# Antibody Fv substitutions against a Mycobacterium grossiae anti-sigma factor antagonist

The target is the anti-sigma factor antagonist of Mycobacterium grossiae.

Target sequence: MTVLSVGGDVDLATATTLSEQIRTVLGHRPPILVLDLTDVEFLASAGLQVLVDAYRTAPSTRVAVVAAGPATRRPITMTELHQLLELYPSLDKARAALGGD

Starting Fv, numbered sequentially along each chain: VH: QVQLVESGGGLVQPGRSLRLSCAASGFSFDDSAAHWVRQVPGKGLEWVSGIFWIGDTTVYADFVKGRFTIARDNAKNSLFLQMNSLRAEDTALYYCAKHGLTDSRSYPGMYVWGQGTTVTVSS VL: AIQMTQSPSSLSASVGDRVTITCRTSQTKNIIINWYQQKPGKAPKLLIYDADYLESGVPSRFSGSGYGTDFTLTISSLQPEDFATYFCQQTGTSLSAFGQGTKVEIK

Computed backbone of the complex, before any changes:
Amino acid sequence: MTVLSVGGDVDLATATTLSEQIRTVLGHRPPILVLDLTDVEFLASAGLQVLVDAYRTAPSTRVAVVAAGPATRRPITMTELHQLLELYPSLDKARAALGGD
Amino acid sequence: QVQLVESGGGLVQPGRSLRLSCAASGFSFDDSAAHWVRQVPGKGLEWVSGIFWIGDTTVYADFVKGRFTIARDNAKNSLFLQMNSLRAEDTALYYCAKHGLTDSRSYPGMYVWGQGTTVTVSS
Amino acid sequence: AIQMTQSPSSLSASVGDRVTITCRTSQTKNIIINWYQQKPGKAPKLLIYDADYLESGVPSRFSGSGYGTDFTLTISSLQPEDFATYFCQQTGTSLSAFGQGTKVEIK
Repeated sequence: MTVLSVGGDVDLATATTLSEQIRTVLGHRPPILVLDLTDVEFLASAGLQVLVDAYRTAPSTRVAVVAAGPATRRPITMTELHQLLELYPSLDKARAALGGD
Repeated sequence: QVQLVESGGGLVQPGRSLRLSCAASGFSFDDSAAHWVRQVPGKGLEWVSGIFWIGDTTVYADFVKGRFTIARDNAKNSLFLQMNSLRAEDTALYYCAKHGLTDSRSYPGMYVWGQGTTVTVSS
Repeated sequence: AIQMTQSPSSLSASVGDRVTITCRTSQTKNIIINWYQQKPGKAPKLLIYDADYLESGVPSRFSGSGYGTDFTLTISSLQPEDFATYFCQQTGTSLSAFGQGTKVEIK
């Protein structure tokens, strides 16, 4: 299980950097990638696009997202992307659900 | 002012097909998820299908999978539900519903519902 | 199939009463619970999303709580405009389902 921790603002100005980091990690073909958004302060639509692109472009990798606060969980649930993304309230809960694989 | 208007309902025999339409005004289908939800008169709500603004990803309730197809036409600002192999239990008022926001600082304006279109499947 | 069990199916209450409606799901992981209000002849209106986040424009007397499999909608002091049918909705990975509804009637 590979964990990528994200912090600060995820918006149009920063989304490309995050997308490149995700692409690098996915290039190693991990069985599980967890995108930990715990420290993200703001998640704009450009950031939502990056999350969905990770889901869509890595069919051999199980992509999960950790988001609990209003800055991250609300944008995901209000756009109903939680129906596509595996969403967890904490890294501990994601580890438990994904079997520590 | 935002509105959703459903059309295409009617009386149809079992085994036949109908195509429902939902036209949006005051906002777009290409910026949020959109859904079909049905309600049997005097009963509860049943989610039927959804389509997402990214990649036109579609999801379906198990009871309609393989029979119904959701689609979106951004040029016509419209959502569609193609219903094949209709059964009596598909008789319901069909709503379209849409979430209108993609920006976390502009959380939901409104979850917008139409007034519905009635489908009756009967011999 | 995913099942939503909503309780009670109906209740009678007076203006000013505290009303509690519960919703239980058969699924324990990766789920979001929303609450809707529906008045006769009208489309449903979203009240609460993701268990406890109040929709914009919804009065603060409405609240939601719960986690895991058990979720609650509470109206702290029932008002005349609150007599309606209430639905919970579960959404999750490739799934959405509604409870059967709770009709709140004037006593």

All structures and binding changes here are computational predictions, not measurements.

## Heavy-chain T102L

T102L scores about level with the starting design, which remains the baseline. The CDR-H3 threonine only grazes target L48 and T79, so it may have little to lose. The mutant cannot be placed reliably, leaving leucine's contacts unknown.

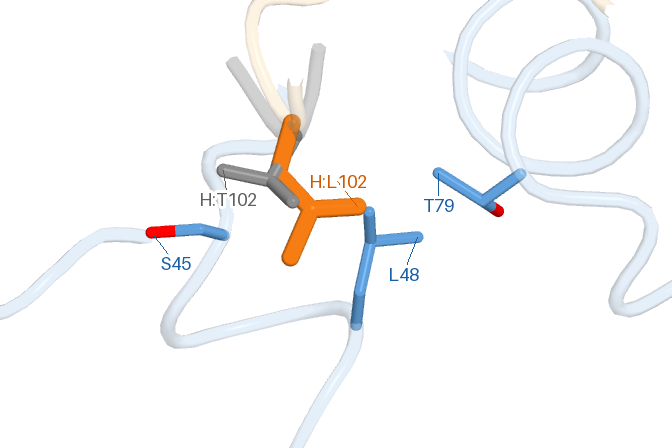
Heavy-chain T102L near target S45, L48 and T79, with the old side chain gray, the new one orange and target residues blue. Dashes in these pictures mark polar contacts in a single prediction; the text goes by what most predictions agree on, which may be fewer bonds.

## Heavy-chain F52L

F52L is predicted to weaken binding and is dropped. The CDR-H2 phenylalanine lies against target E80, L81, Q83 and L84. A smaller leucine may cover this patch less well than a flat ring, although the mutant's pose is too uncertain to confirm that.

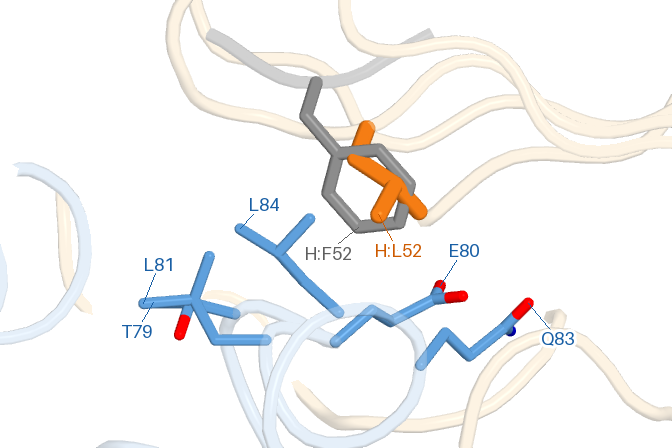
Heavy-chain F52L with target T79, E80, L81, Q83 and L84.

## Light-chain D50S

The predicted effect of D50S is negative, so aspartate stays. In CDR-L2, it packs against target R73 and forms a salt bridge with it. Neutral serine cannot pair charges, a likely explanation even without a dependable mutant structure.

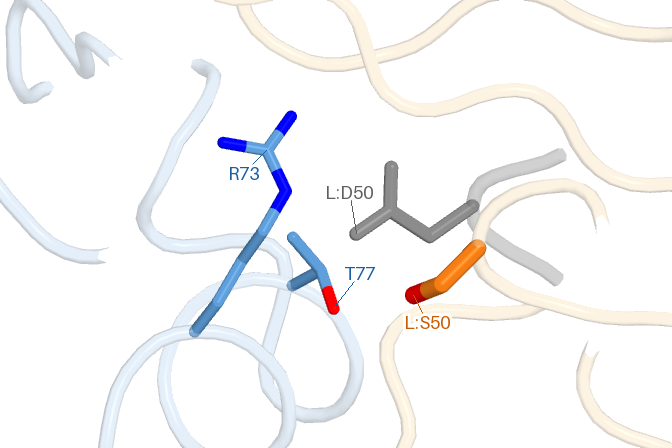
Light-chain D50S near target R73 and T77, with the mutant laid onto the earlier pose.

## Heavy-chain Y107M

Y107M is predicted to be tolerated but is not adopted. The CDR-H3 tyrosine rests on target R74 and M78, whereas methionine finds no consistent partner. Heavy-chain H99 also loses its packing on target M78. A new hydrogen bond from light-chain N30 to the target H82 backbone may compensate.

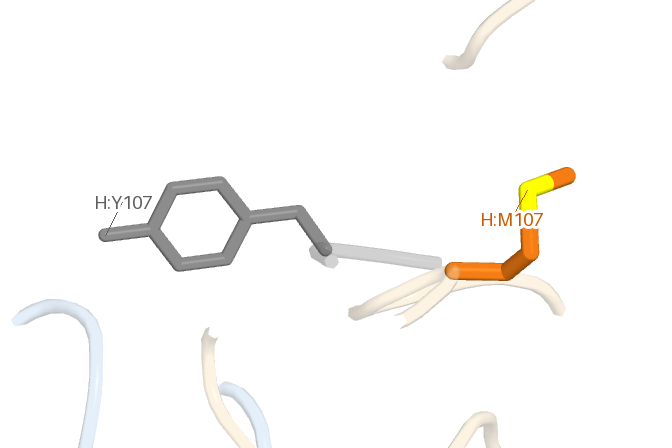
Heavy-chain Y107M, with the old binder laid onto the new pose and no target residue close enough to draw.

## Heavy-chain Y111F and light-chain D50V/G92E

This mutant is inferior by the score and is set aside. Y111F removes the CDR-H3 hydroxyl that hydrogen-bonds to target E80, and D50V removes the charge paired with target R73. G92E adds bulk and charge where CDR-L3 brushes target H82 and Q83. The loss agrees with D50S, but the pose is unreliable and no single substitution can be blamed.

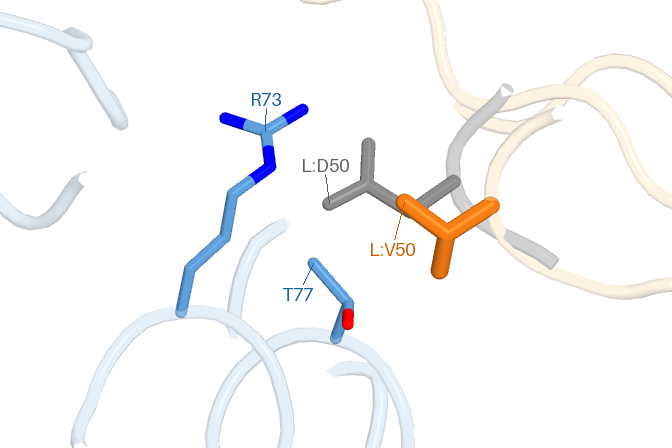
Light-chain D50V with target R73 and T77.

## Heavy-chain D103V

D103V leaves predicted binding essentially unchanged, and the baseline stands. The CDR-H3 aspartate hardly reaches target F42, and valine makes no persistent contact. Neighboring heavy-chain S104 comes off target P75 at no evident cost, suggesting that this stretch of the loop contributes little.

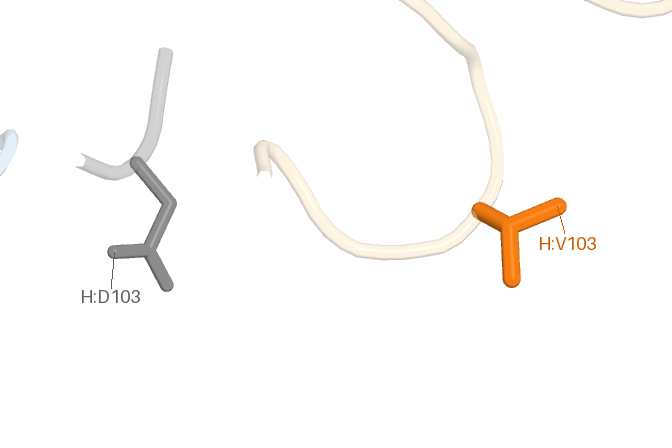
Heavy-chain D103V, with the old binder laid onto the new pose and no target residue near enough to show.

## Heavy-chain H99Y and light-chain S94K

The pair is predicted to strengthen binding and becomes the baseline. In CDR-H3, histidine packs on target M78 and hydrogen-bonds to its backbone; the larger tyrosine instead bonds to target R74 and packs across R74, M78 and T79. In CDR-L3, lysine, like serine, uses its backbone to bond to target Q83.

The pose shifts, bringing heavy-chain S32 onto target T79 and heavy-chain W53 onto target V52 and T79. Heavy-chain I54 leaves target Q49 and V52. Broader coverage around target T79 may help, but neither substitution is tested alone.

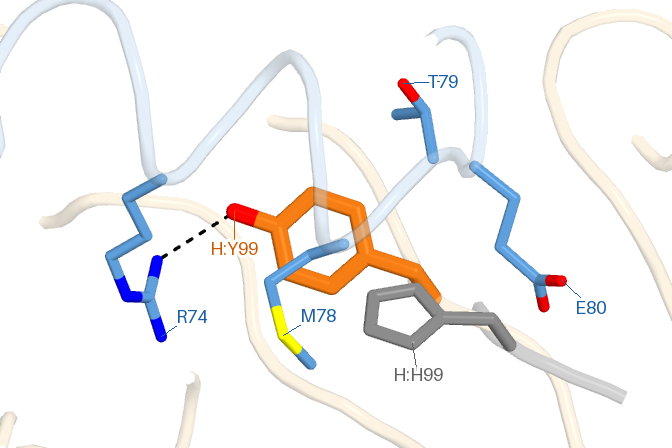
Heavy-chain H99Y with target R74, M78, T79 and E80.

## Heavy-chain G55D/Y99R and light-chain I31S

Together these are predicted to be advantageous, and all three carry forward. In CDR-H2, glycine scarcely meets target R56, while aspartate packs against it with a complementary charge, though no salt bridge is seen. Arginine at heavy-chain 99 gives up tyrosine's contacts with target R74 and T79, keeps the M78 packing and restores the bond to the M78 backbone. Light-chain 31, in CDR-L1, has no stable contact before or after.

The pose moves again: heavy-chain I54 regains target V52, light-chain K29 reaches target A97, and light-chain D50 meets target T77. Heavy-chain S32, W53 and L101 each lose a contact. The gain cannot be assigned to one substitution.

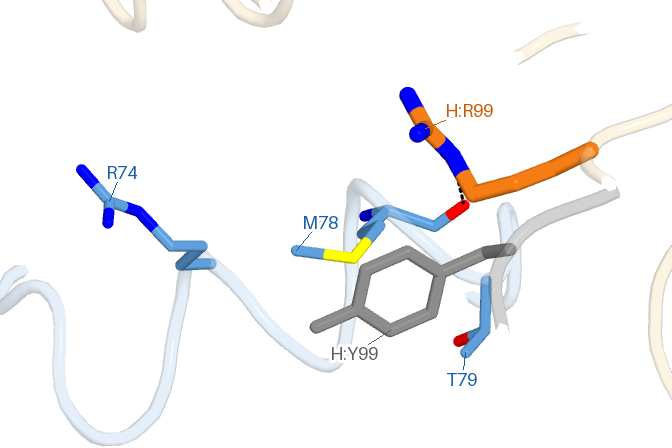
Heavy-chain Y99R with target R74, M78 and T79.

## Heavy-chain R99Q

R99Q is predicted to be severely damaging, so arginine is retained. Glutamine preserves the hydrogen bond to the target M78 backbone but no longer packs on that residue. Heavy-chain W53 also loses target L81, and light-chain K29 and D50 lose their new contacts. The bond alone appears insufficient; arginine's length or charge may help seat the wider interface.

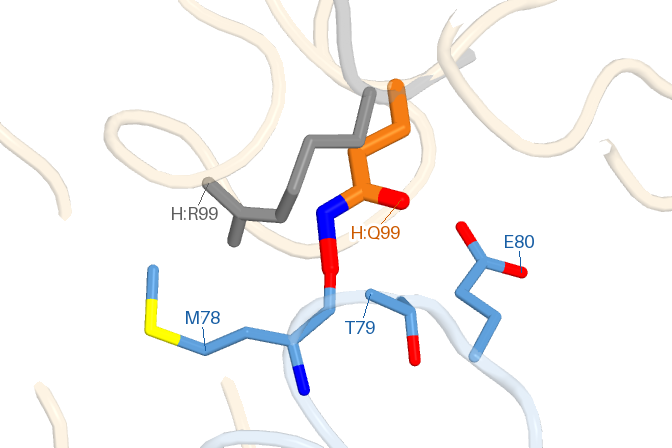
Heavy-chain R99Q with target M78, T79 and E80.

## Heavy-chain P108R/Y111M

The predicted effect of these CDR-H3 substitutions is neutral, and neither is kept. Proline packs on target M78, whereas arginine puts a positive charge near target R74. Methionine loses what is by now only a faint tyrosine contact with target E80. Heavy-chain Y107 gains packing on target P75 and a hydrogen bond to the target S45 backbone, possibly offsetting the repulsion.

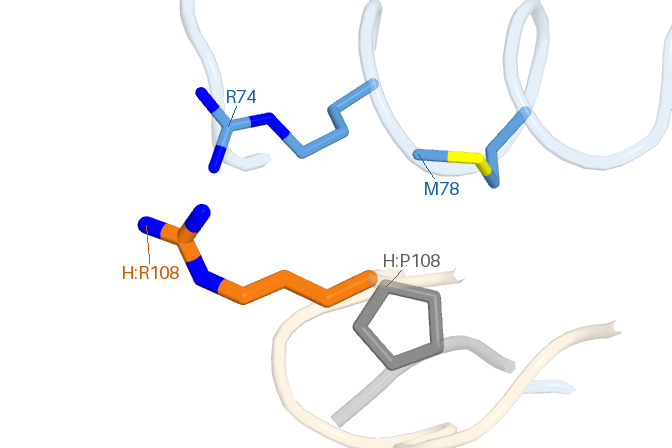
Heavy-chain P108R with target R74 and M78.

## Heavy-chain T57E and light-chain I32L/T91A

This combination is predicted to weaken binding and is discarded. Glutamate in CDR-H2 keeps threonine's packing on target L84 but places a charge beside that nonpolar residue. Leucine in CDR-L1 keeps isoleucine's contact with target H82 and adds T77. Alanine in CDR-L3 loses threonine's hydrogen bond to target H82 and most of its contact with Q83. The missing bond is a plausible cause, though it is not isolated.

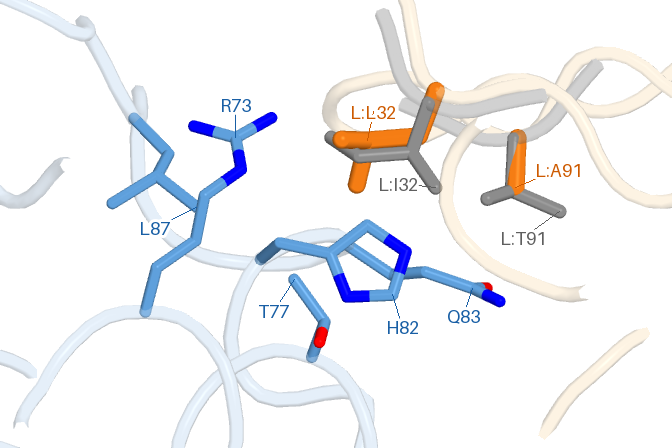
Light-chain I32L/T91A with target R73, T77, H82, Q83 and L87.

## Heavy-chain P108T

P108T is superior by the score and joins the baseline. Threonine makes less contact with target M78 than proline does, so the benefit probably arises elsewhere. Heavy-chain A33 gains a backbone-to-backbone hydrogen bond with target T79, heavy-chain S32 returns to that residue, and heavy-chain I54 reaches target L81. Heavy-chain F52 loses target E80, and light-chain D50 loses target T77. Removing proline's constraint may let the loops settle differently, although the arginine-containing mutant shows no such gain.

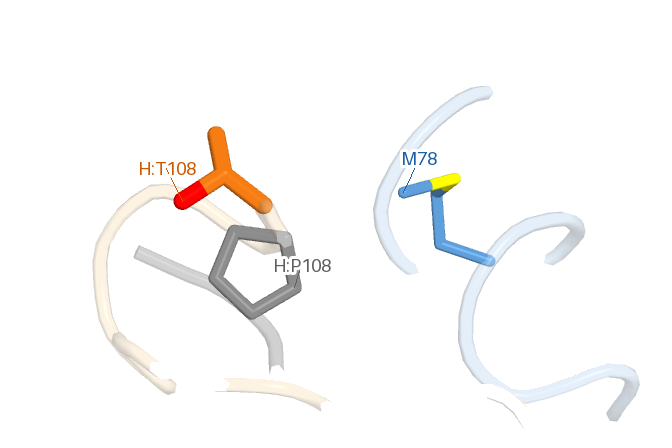
Heavy-chain P108T beside target M78.

## Light-chain K29D

The predicted effect of K29D is positive, and it carries forward. This CDR-L1 position switches from packing on helical target A97 to packing on target Y88 in a strand, while light-chain T91 gains packing on target H82. A negative charge may also suit the neighborhood of target K93, although no salt bridge appears.

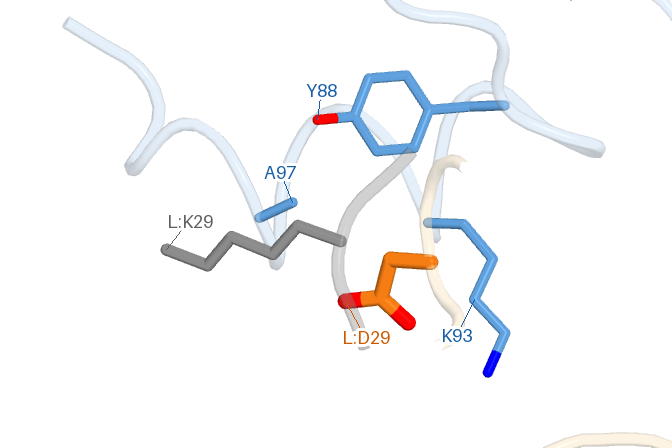
Light-chain K29D with target Y88, K93 and A97.

## Heavy-chain R99W/Y107F

This mutant is inferior by the score, leaving the baseline unchanged. Tryptophan keeps arginine's packing on target M78 and adds E80, but lacks a positive charge. In the baseline, heavy-chain Y107 now bonds to the target S45 backbone and packs on target L48, P75, M78 and T79; phenylalanine loses the bond and the M78 contact. The bond between heavy-chain A33 and target T79 also disappears. Either substitution could be responsible.

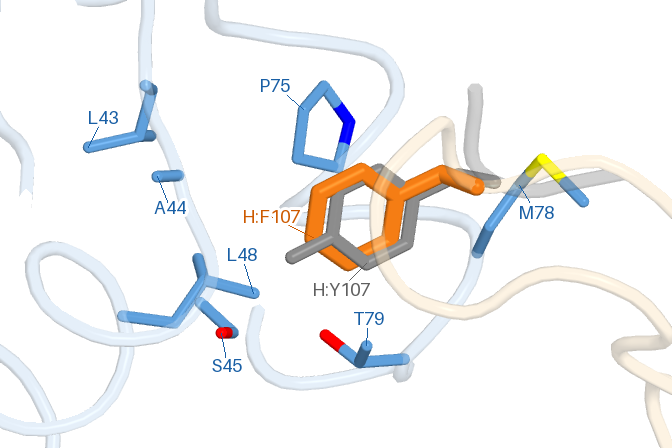
Heavy-chain Y107F with target L43, A44, S45, L48, P75, M78 and T79.

## Heavy-chain W53L/Y107D and light-chain Y53F

These substitutions are predicted to weaken binding sharply and are rejected. The CDR-H2 tryptophan covers target T79 and L81, while leucine only skims V52 and T79. Aspartate at heavy-chain 107 retains none of tyrosine's contacts. In CDR-L2, phenylalanine meets target R74 where tyrosine has no lasting partner. Heavy-chain S32 and A33 both lose target T79, although heavy-chain Y111 regains its bond to target E80. Stripping two aromatics from a largely nonpolar surface probably outweighs the gains.

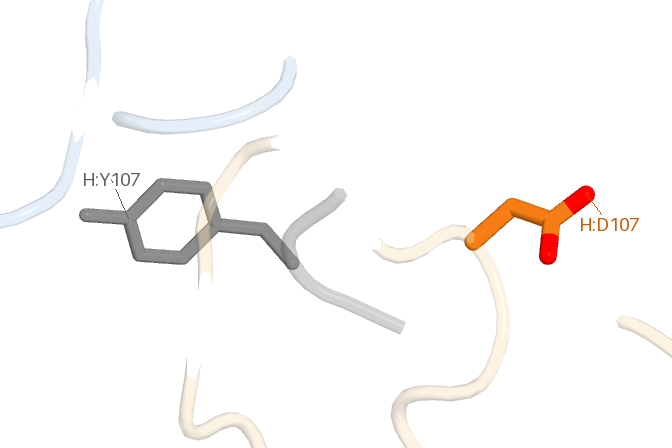
Heavy-chain Y107D, with the old binder laid onto the new pose and no target residue within drawing range.

## The resulting design

The best design carries heavy-chain G55D/H99R/P108T and light-chain K29D/I31S/S94K. It is far superior to the start by the score, and its interface is modelled with confidence.

Final sequence: VH: QVQLVESGGGLVQPGRSLRLSCAASGFSFDDSAAHWVRQVPGKGLEWVSGIFWIDDTTVYADFVKGRFTIARDNAKNSLFLQMNSLRAEDTALYYCAKRGLTDSRSYTGMYVWGQGTTVTVSS VL: AIQMTQSPSSLSASVGDRVTITCRTSQTDNSIINWYQQKPGKAPKLLIYDADYLESGVPSRFSGSGYGTDFTLTISSLQPEDFATYFCQQTGTKLSAFGQGTKVEIK

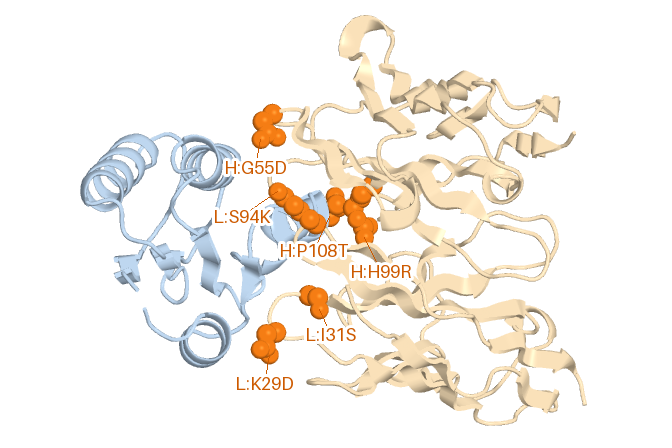
The final complex, with the target pale blue, the binder pale orange and side chains that differ from the start as orange spheres.

## What the target wants

The predictions favor close coverage of target T77 through L84, using aromatics at heavy-chain 52 and 53 and arginine at heavy-chain 99 against target M78. Tyrosine at heavy-chain 107 spans the patch from target S45 to T79 in the final pose, though it is replaceable in the starting one.

Polar partners surround this packing: light-chain D50 for target R73, heavy-chain H35 for target E80, and light-chain T91 for target H82. The backbones of light-chain 93 and 94 bond to target H82 and Q83. Single substitutions also support threonine at heavy-chain 108 and aspartate at light-chain 29.

The clearest changes to avoid are leucine at heavy-chain 52, glutamine at heavy-chain 99 and loss of the charge at light-chain 50. Removing the heavy-chain 53 and 107 rings together also looks costly, while the hydrophobic replacements tried at heavy-chain 102 and 103 offer no predicted gain.